Student: What is the target, and where does the binder sit?

Tutor: It is RNA 2',3'-cyclic phosphodiesterase from Methylomonas. The site is a set of strands carrying aromatic and polar side chains, bordered by loops rich in arginine and lysine.

Student: Here are the sequences.

Target: MKRLFFALWPDQNTRQQCQQVIQSLPGQGKPVVANNLHVTLVFLGNIDQARQIAITKAANTIDIQPMRLIFNHLNFWKKPAVVCLVAEQVDPAVSNLVAQLSMSARQLGIELDDRPYKPHITLLRKAKSQVNIDFNPIHWQSNSFCLVESCSTTSGVEYRVIERWTMPD

Starting 68-residue minibinder: QPPPYTIEEIEELMRSGDYGAFDSRRARARLRELGADEELIEELAVLEEMDIEDYVEALLEVLREMQQ

Folding the sequences together gives this model.
């Protein structure tokens, strides 16, 4: 069993912009390390090897479109105690990818929530309050998505990219 | 389908450190049983991929609040 999810993984320039926002935040909570910054598309949960192989094969059939994201707001979510960058508008390319991945997962018997998809990048954990700062909106175009394992270690969570799907040239 | 978690089961999971045994379906079932709306369940789920220990800790806090 592996804890798996599909994600958009930011390039170096996008990560650096996220880190600049983190540096401007009040000194509260625990910043997410640069290599862990991401946008979750579909969280699959604990998945056996047979379902991992099957969902990977299903993802191979997806016709990838360029995915444009603009992160222009910071939200505090009180119960999980996180501060996130959020996009107010969702590019249909992103929501369509999420819908396709979700349908494939459900066909494999993976139980998923039915909520509308809202892309976000978590910046702080163990946060205490809303933060209101000015920052330049982060524009990111992704041409790929990945399957990622969330690994619990003694020093915290590590993410391992298992597979990446990239739009052909 | 496994039954909803009890608070005692989650407390034991935290004491043992056996987070690999954590079943989020049982967690969501308990939250729904106590009347959590889907928005709350999804906001908590943000932590599950990021840090299972933080998720279980936040889950336990919410369950204690709702049971009182």
């Amino acid at each position: 069993m592996k804890r798996l999810f599909f994600a958009l993984w930011p390039d170096q320039n996008t990560r650096q912009q996220c880190q600049q926002v983190i540096q401007s935040l009040p000194g509260q909570g625990k910043p997410v390390v640069a290599n862990n910054l991401h946008v979750t598309l579909v969280f699959l949960g604990n998945i056996d090897q047979a379902r991992q192989i099957a969902i990977t094969k299903a993802a191979n059939t997806i016709d990838i479109q360029p995915m444009r994201l603009i992160f222009n707001h910071l939200n505090f979510w009180k119960k999980p105690a996180v501060v996130c960058l959020v996009a107010e508008q969702v590019d249909p390319a992103v929501s369509n990818l999420v819908a396709q991945l979700s349908m494939s997962a459900r066909q494999l018997g993976i139980e998923l929530d039915d909520r509308p998809y809202k892309p976000h990048i978590t910046l702080l954990r163990k946060a205490k309050s809303q933060v209101n700062i000015d920052f330049n909106p982060i524009h990111w175009q992704s041409n790929s998505f990945c399957l990622v394992e969330s690994c619990s270690t003694t020093s915290g969570v590590e993410y391992r990219v298992i597979e990446r799907w990239t739009m052909p040239d | 389908q496994p039954p909803p978690y009890t608070i005692e089961e989650i407390e034991e999971l935290m004491r043992s450190g056996d987070y690999g045994a954590f079943d989020s379906r049982r967690a969501r079932a308990r939250l729904r049983e106590l009347g959590a709306d889907e928005e709350l369940i999804e906001e908590l789920a943000v932590l599950e991929e990021m840090d299972i220990e933080d998720y279980v800790e936040a889950l336990l806090e919410v369950l204690r609040e709702m049971q009182q």

What is our evidence?

Tutor: Every structure and binding outcome here comes from computation rather than experiment. Each round changes the baseline, the best design so far.

Student: What does D51E+D54E do?

Tutor: It is predicted to be very helpful and becomes the baseline. In the binder's loop, Glu51 trades a salt bridge with target Arg125 for contact with Arg125, Gly156 and Val157, hydrogen bonding to Val157's backbone. Glu54, in binder helix 4, still pairs with Arg125 and touches Lys126. Longer reach may help at either position.

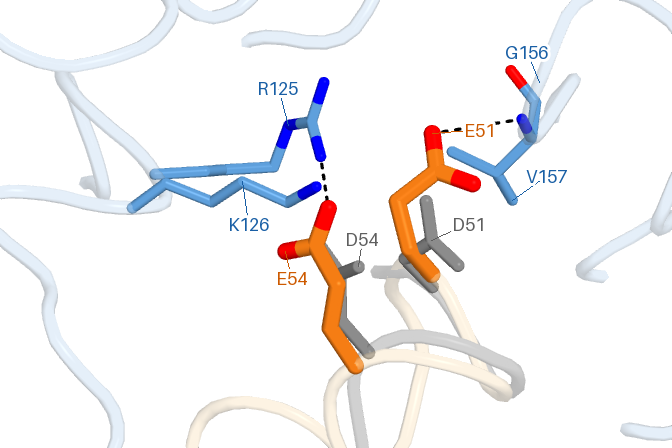
D51E+D54E beside target Arg125, Lys126, Gly156 and Val157, with old side chains gray, new ones orange and target residues blue. Dashes in these pictures mark polar contacts in a single prediction; some don't hold up in repeat predictions, and the text doesn't count them.

Student: And E38F+E54R?

Tutor: That pair is predicted to be very harmful. Binder Phe38, in helix 3, gains contact with target Arg115, but Arg54 loses the Arg125 salt bridge and only grazes the Lys79 loop. Repulsion between positive charges is a plausible cause.

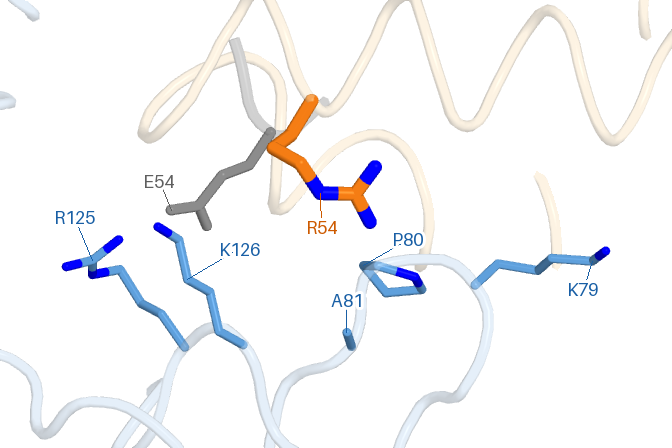
E54R with target Lys79, Pro80, Ala81, Arg125 and Lys126.

Student: How about R28H+E42N?

Tutor: This is predicted to be helpful, and both substitutions carry forward. His28, in binder helix 2, replaces a salt bridge to target Asp113 with a hydrogen bond. In helix 3, Glu42 merely rested against target Arg115 and Lys118, whereas Asn42 hydrogen bonds to Arg115 and the Pro116 backbone. Its amide can both donate and accept, which may suit this spot.

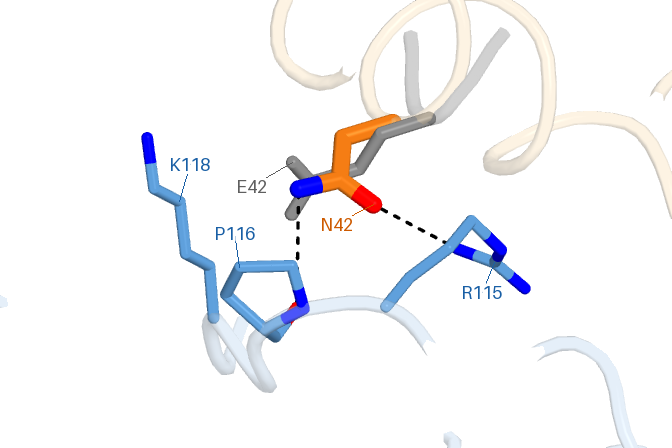
E42N with target Arg115, Pro116 and Lys118.

Student: What about L47F+E54D?

Tutor: The prediction is very harmful. Binder Phe47, in helix 3, extends leucine's contact with target Pro80 to Trp77, Val82 and Cys84, while Asp54 keeps the baseline's salt bridges to Arg125 and Lys126. The contacts don't explain the decline.

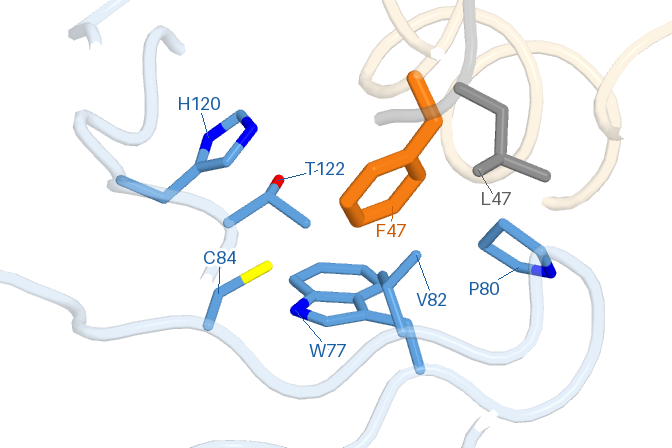
L47F with target Trp77, Pro80, Val82, Cys84, His120 and Thr122.

Student: And E54D+A58Y?

Tutor: This too is predicted to be very harmful. Binder Asp54 holds target Arg125 but loses Lys126, and Tyr58 finds no steady partner where alanine brushed Lys79 and Pro80. The binder also sits differently, so blame is hard to assign.

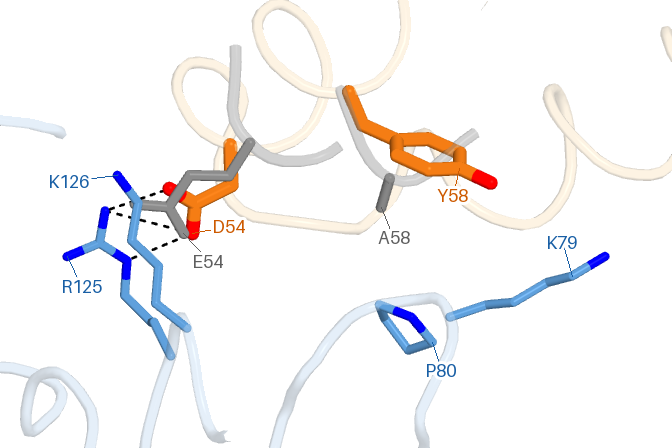
E54D+A58Y with target Lys79, Pro80, Arg125 and Lys126.

Student: What happens with P2V+E43F?

Tutor: It is predicted to be strongly harmful, for no obvious reason. Binder Val2 skims target Glu111 as proline did, and Phe43 lies against Trp77 and Pro80 as glutamate did. Elsewhere, binder Arg25 loses its hydrogen bond to the Glu111 backbone.

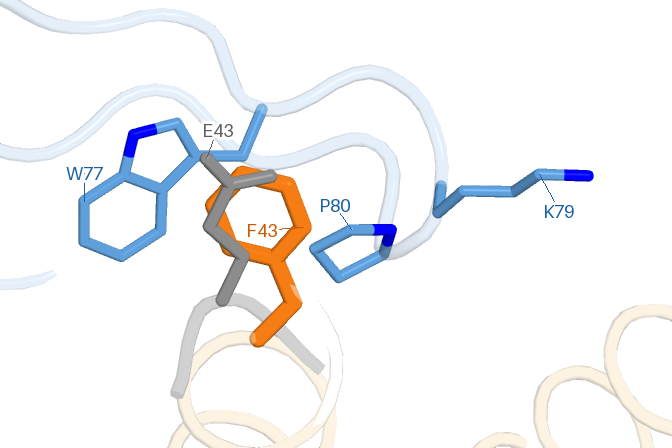
E43F with target Trp77, Lys79 and Pro80.

Student: What of I41Y+E54W?

Tutor: Together they are predicted to be very harmful. Binder Tyr41 hydrogen bonds to target Asp113, where isoleucine only grazed Arg115, but binder Arg32 loses its Asp113 salt bridge. Trp54 still touches Arg125 and Lys126, yet cannot pair with their charges, which may be costly.

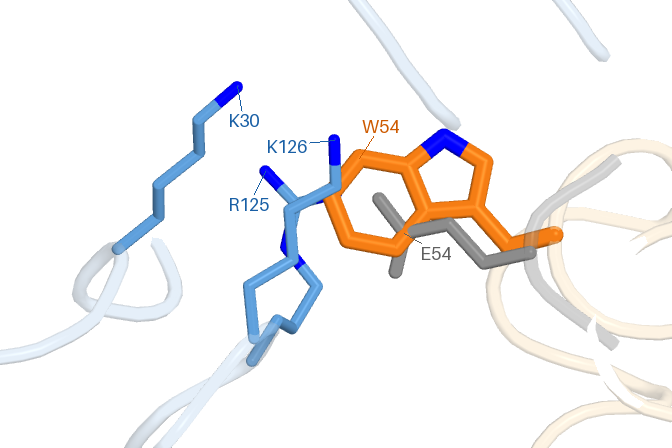
E54W with target Lys30, Arg125 and Lys126.

Student: How does E48M+E54M fare?

Tutor: It comes out very harmful in the prediction. Binder Met48, in helix 3, keeps contact with target Phe43 but gives up the Arg115 salt bridge. Met54 touches Lys126 without either former salt bridge. Greasy chains seem poor replacements for acids facing these positive residues.

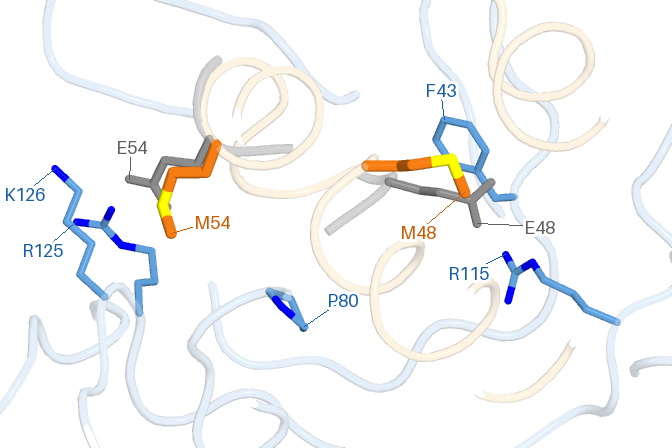
E48M+E54M with target Phe43, Pro80, Arg115, Arg125 and Lys126.

Student: And G20A+E48M?

Tutor: That is predicted to be harmful, though less severely. Binder Ala20 preserves glycine's backbone hydrogen bond to target Asn46, while Met48 again forfeits the Arg115 salt bridge. This suggests that the acid matters, although E48M is not tested alone.

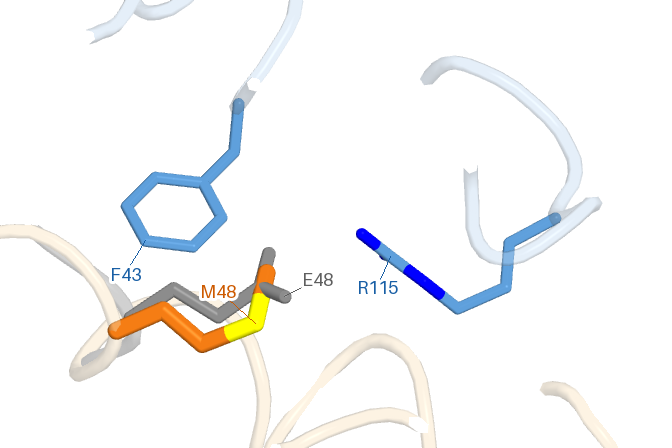
E48M with target Phe43 and Arg115.

Student: What does R32L+L44F do?

Tutor: Its predicted effect is very harmful. Binder Leu32 cannot keep arginine's salt bridge to target Asp113, and Phe44 only brushes Lys79, against which leucine nestled. Either change could be responsible.

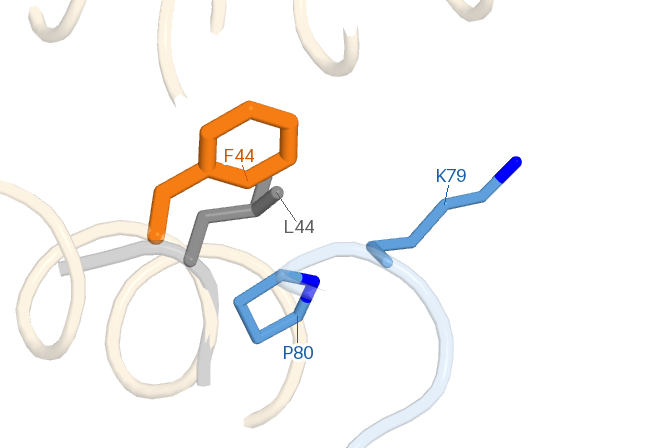
L44F with target Lys79 and Pro80.

Student: How about G20H+I41D?

Tutor: The pair is predicted to be very harmful. Binder His20 loses the backbone bond to target Asn46, perhaps because the loop needs a small residue. Asp41 gains contact and a backbone hydrogen bond with target Arg115, but neighboring Asn42 lets go of that arginine.

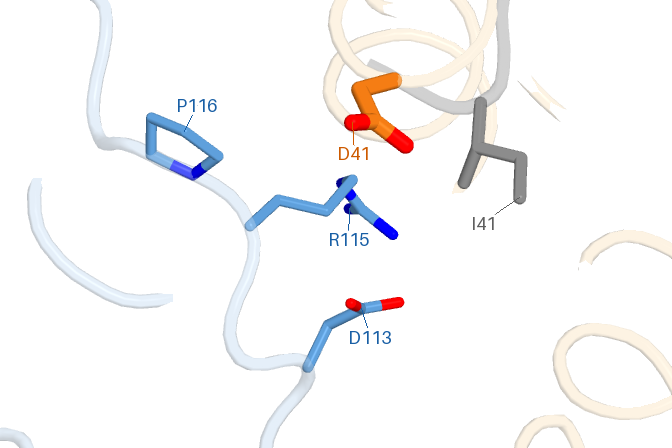
I41D with target Asp113, Arg115 and Pro116.

Student: And E38Q+E51D?

Tutor: It is predicted to be harmful. Binder position 38 remains at the fringe of target Arg115, while the shorter Asp51 loses the Val157 backbone bond and the Arg125 contact. That fits the idea that glutamate's reach matters here.

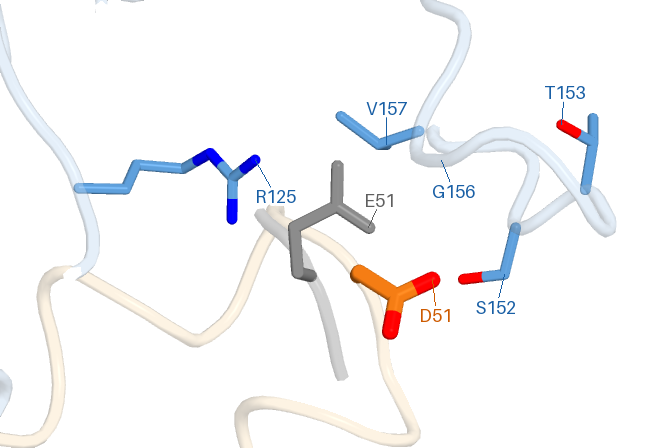
E51D with target Arg125, Ser152, Thr153, Gly156 and Val157.

Student: What about R32Y+E65R?

Tutor: This is predicted to be harmless, ranking about level, and the baseline stays. Binder Tyr32 and Arg65 give up salt bridges to target Asp113 and Lys79, respectively. Those bridges may be dispensable, or binder Glu43's new hydrogen bonds to the target's Lys78 and Lys79 backbone may compensate.

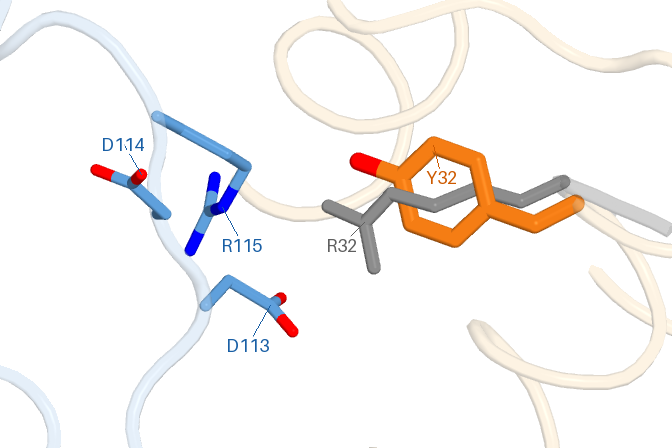
R32Y with target Asp113, Asp114 and Arg115.

Student: What comes of A45Q+M50L?

Tutor: The predicted result is very harmful. Binder Gln45 hydrogen bonds to target Arg115, which alanine only skimmed, but Glu48 loses its bridge there. In the binder's loop, Leu50 keeps target Thr122 while losing Arg125 and a backbone bond to Arg3. Methionine's long, flexible chain may fit better.

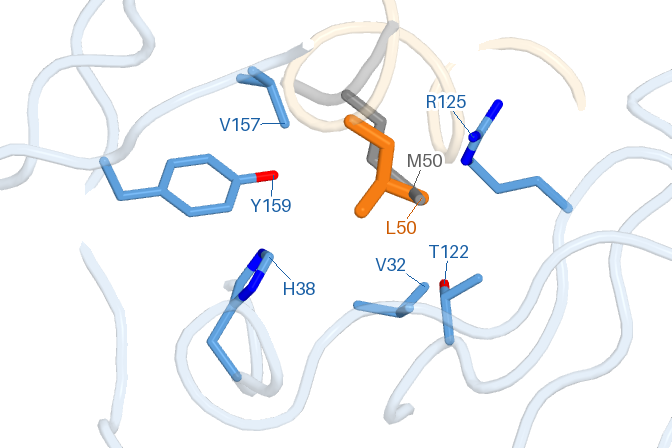
M50L with target Val32, His38, Thr122, Arg125, Val157 and Tyr159.

Student: And E49Q+V62I?

Tutor: It is predicted to be very harmful, and the binder cannot be placed reliably, so new contacts are unknown. Binder Val62 touched target Lys79. Glu49, in the loop, hydrogen bonded to target His38 and Thr40, with backbone bonds to Ser150 and Tyr159. Losing its charge may disrupt that network, though Ile62 could contribute.

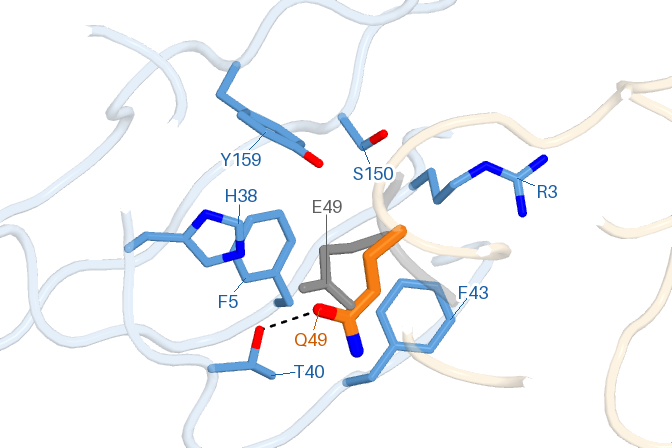
E49Q with target Arg3, Phe5, His38, Thr40, Phe43, Ser150 and Tyr159.

Student: What does R25Y+E49D do?

Tutor: It is predicted to be helpful and becomes the baseline. Tyr25, in binder helix 2, gives up arginine's bond to the target's Glu111 backbone but spreads across Glu111, Leu112 and Asp113. Binder Asp49 keeps the charge, the hydrogen bonds and contact with target Phe5 and Phe43. The broad ring or the shorter acid could explain the gain.

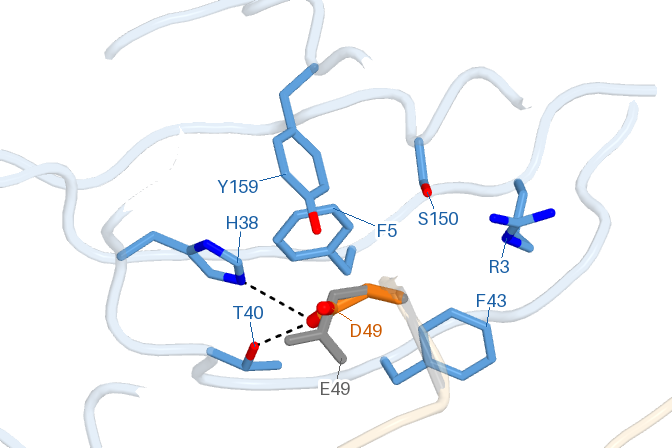
E49D with target Arg3, Phe5, His38, Thr40, Phe43, Ser150 and Tyr159.

Student: Which design is best overall?

Tutor: The one carrying R25Y+R28H+E42N+E49D+D51E+D54E. It is predicted to be far better than the start, with a confidently modelled interface.

Final sequence: QPPPYTIEEIEELMRSGDYGAFDSYRAHARLRELGADEELINELAVLEDMEIEEYVEALLEVLREMQQ

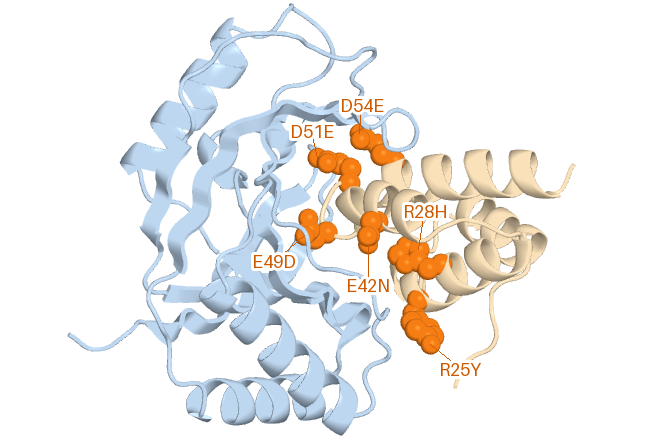
The whole final complex, with the target pale blue, the binder pale orange and side chains that differ from the start as orange spheres.

Student: So what does this target want from a binder?

Tutor: Substitutions come in pairs, so individual credit is inferred. The predictions favor an acidic stretch: an acid at binder position 49 for target His38 and Thr40, Glu51 reaching Val157, and Glu54 facing Arg125 and Lys126. They also favor keeping Glu48 by target Phe43 and flexible Met50 against Thr122.

Around that core, they favor binder Asn42 for hydrogen bonding to target Arg115, the rings of Tyr25 and His28 along the Glu111 to Asp113 loop, and small Gly20 by Asn46. They disfavor designs that remove the charge at binder positions 48, 49 or 54, shorten Glu51 or Glu54, or put phenylalanine at 43, 44 or 47 beside the target's Trp77 to Pro80 stretch. Extra contacts alone do not ensure better predicted binding.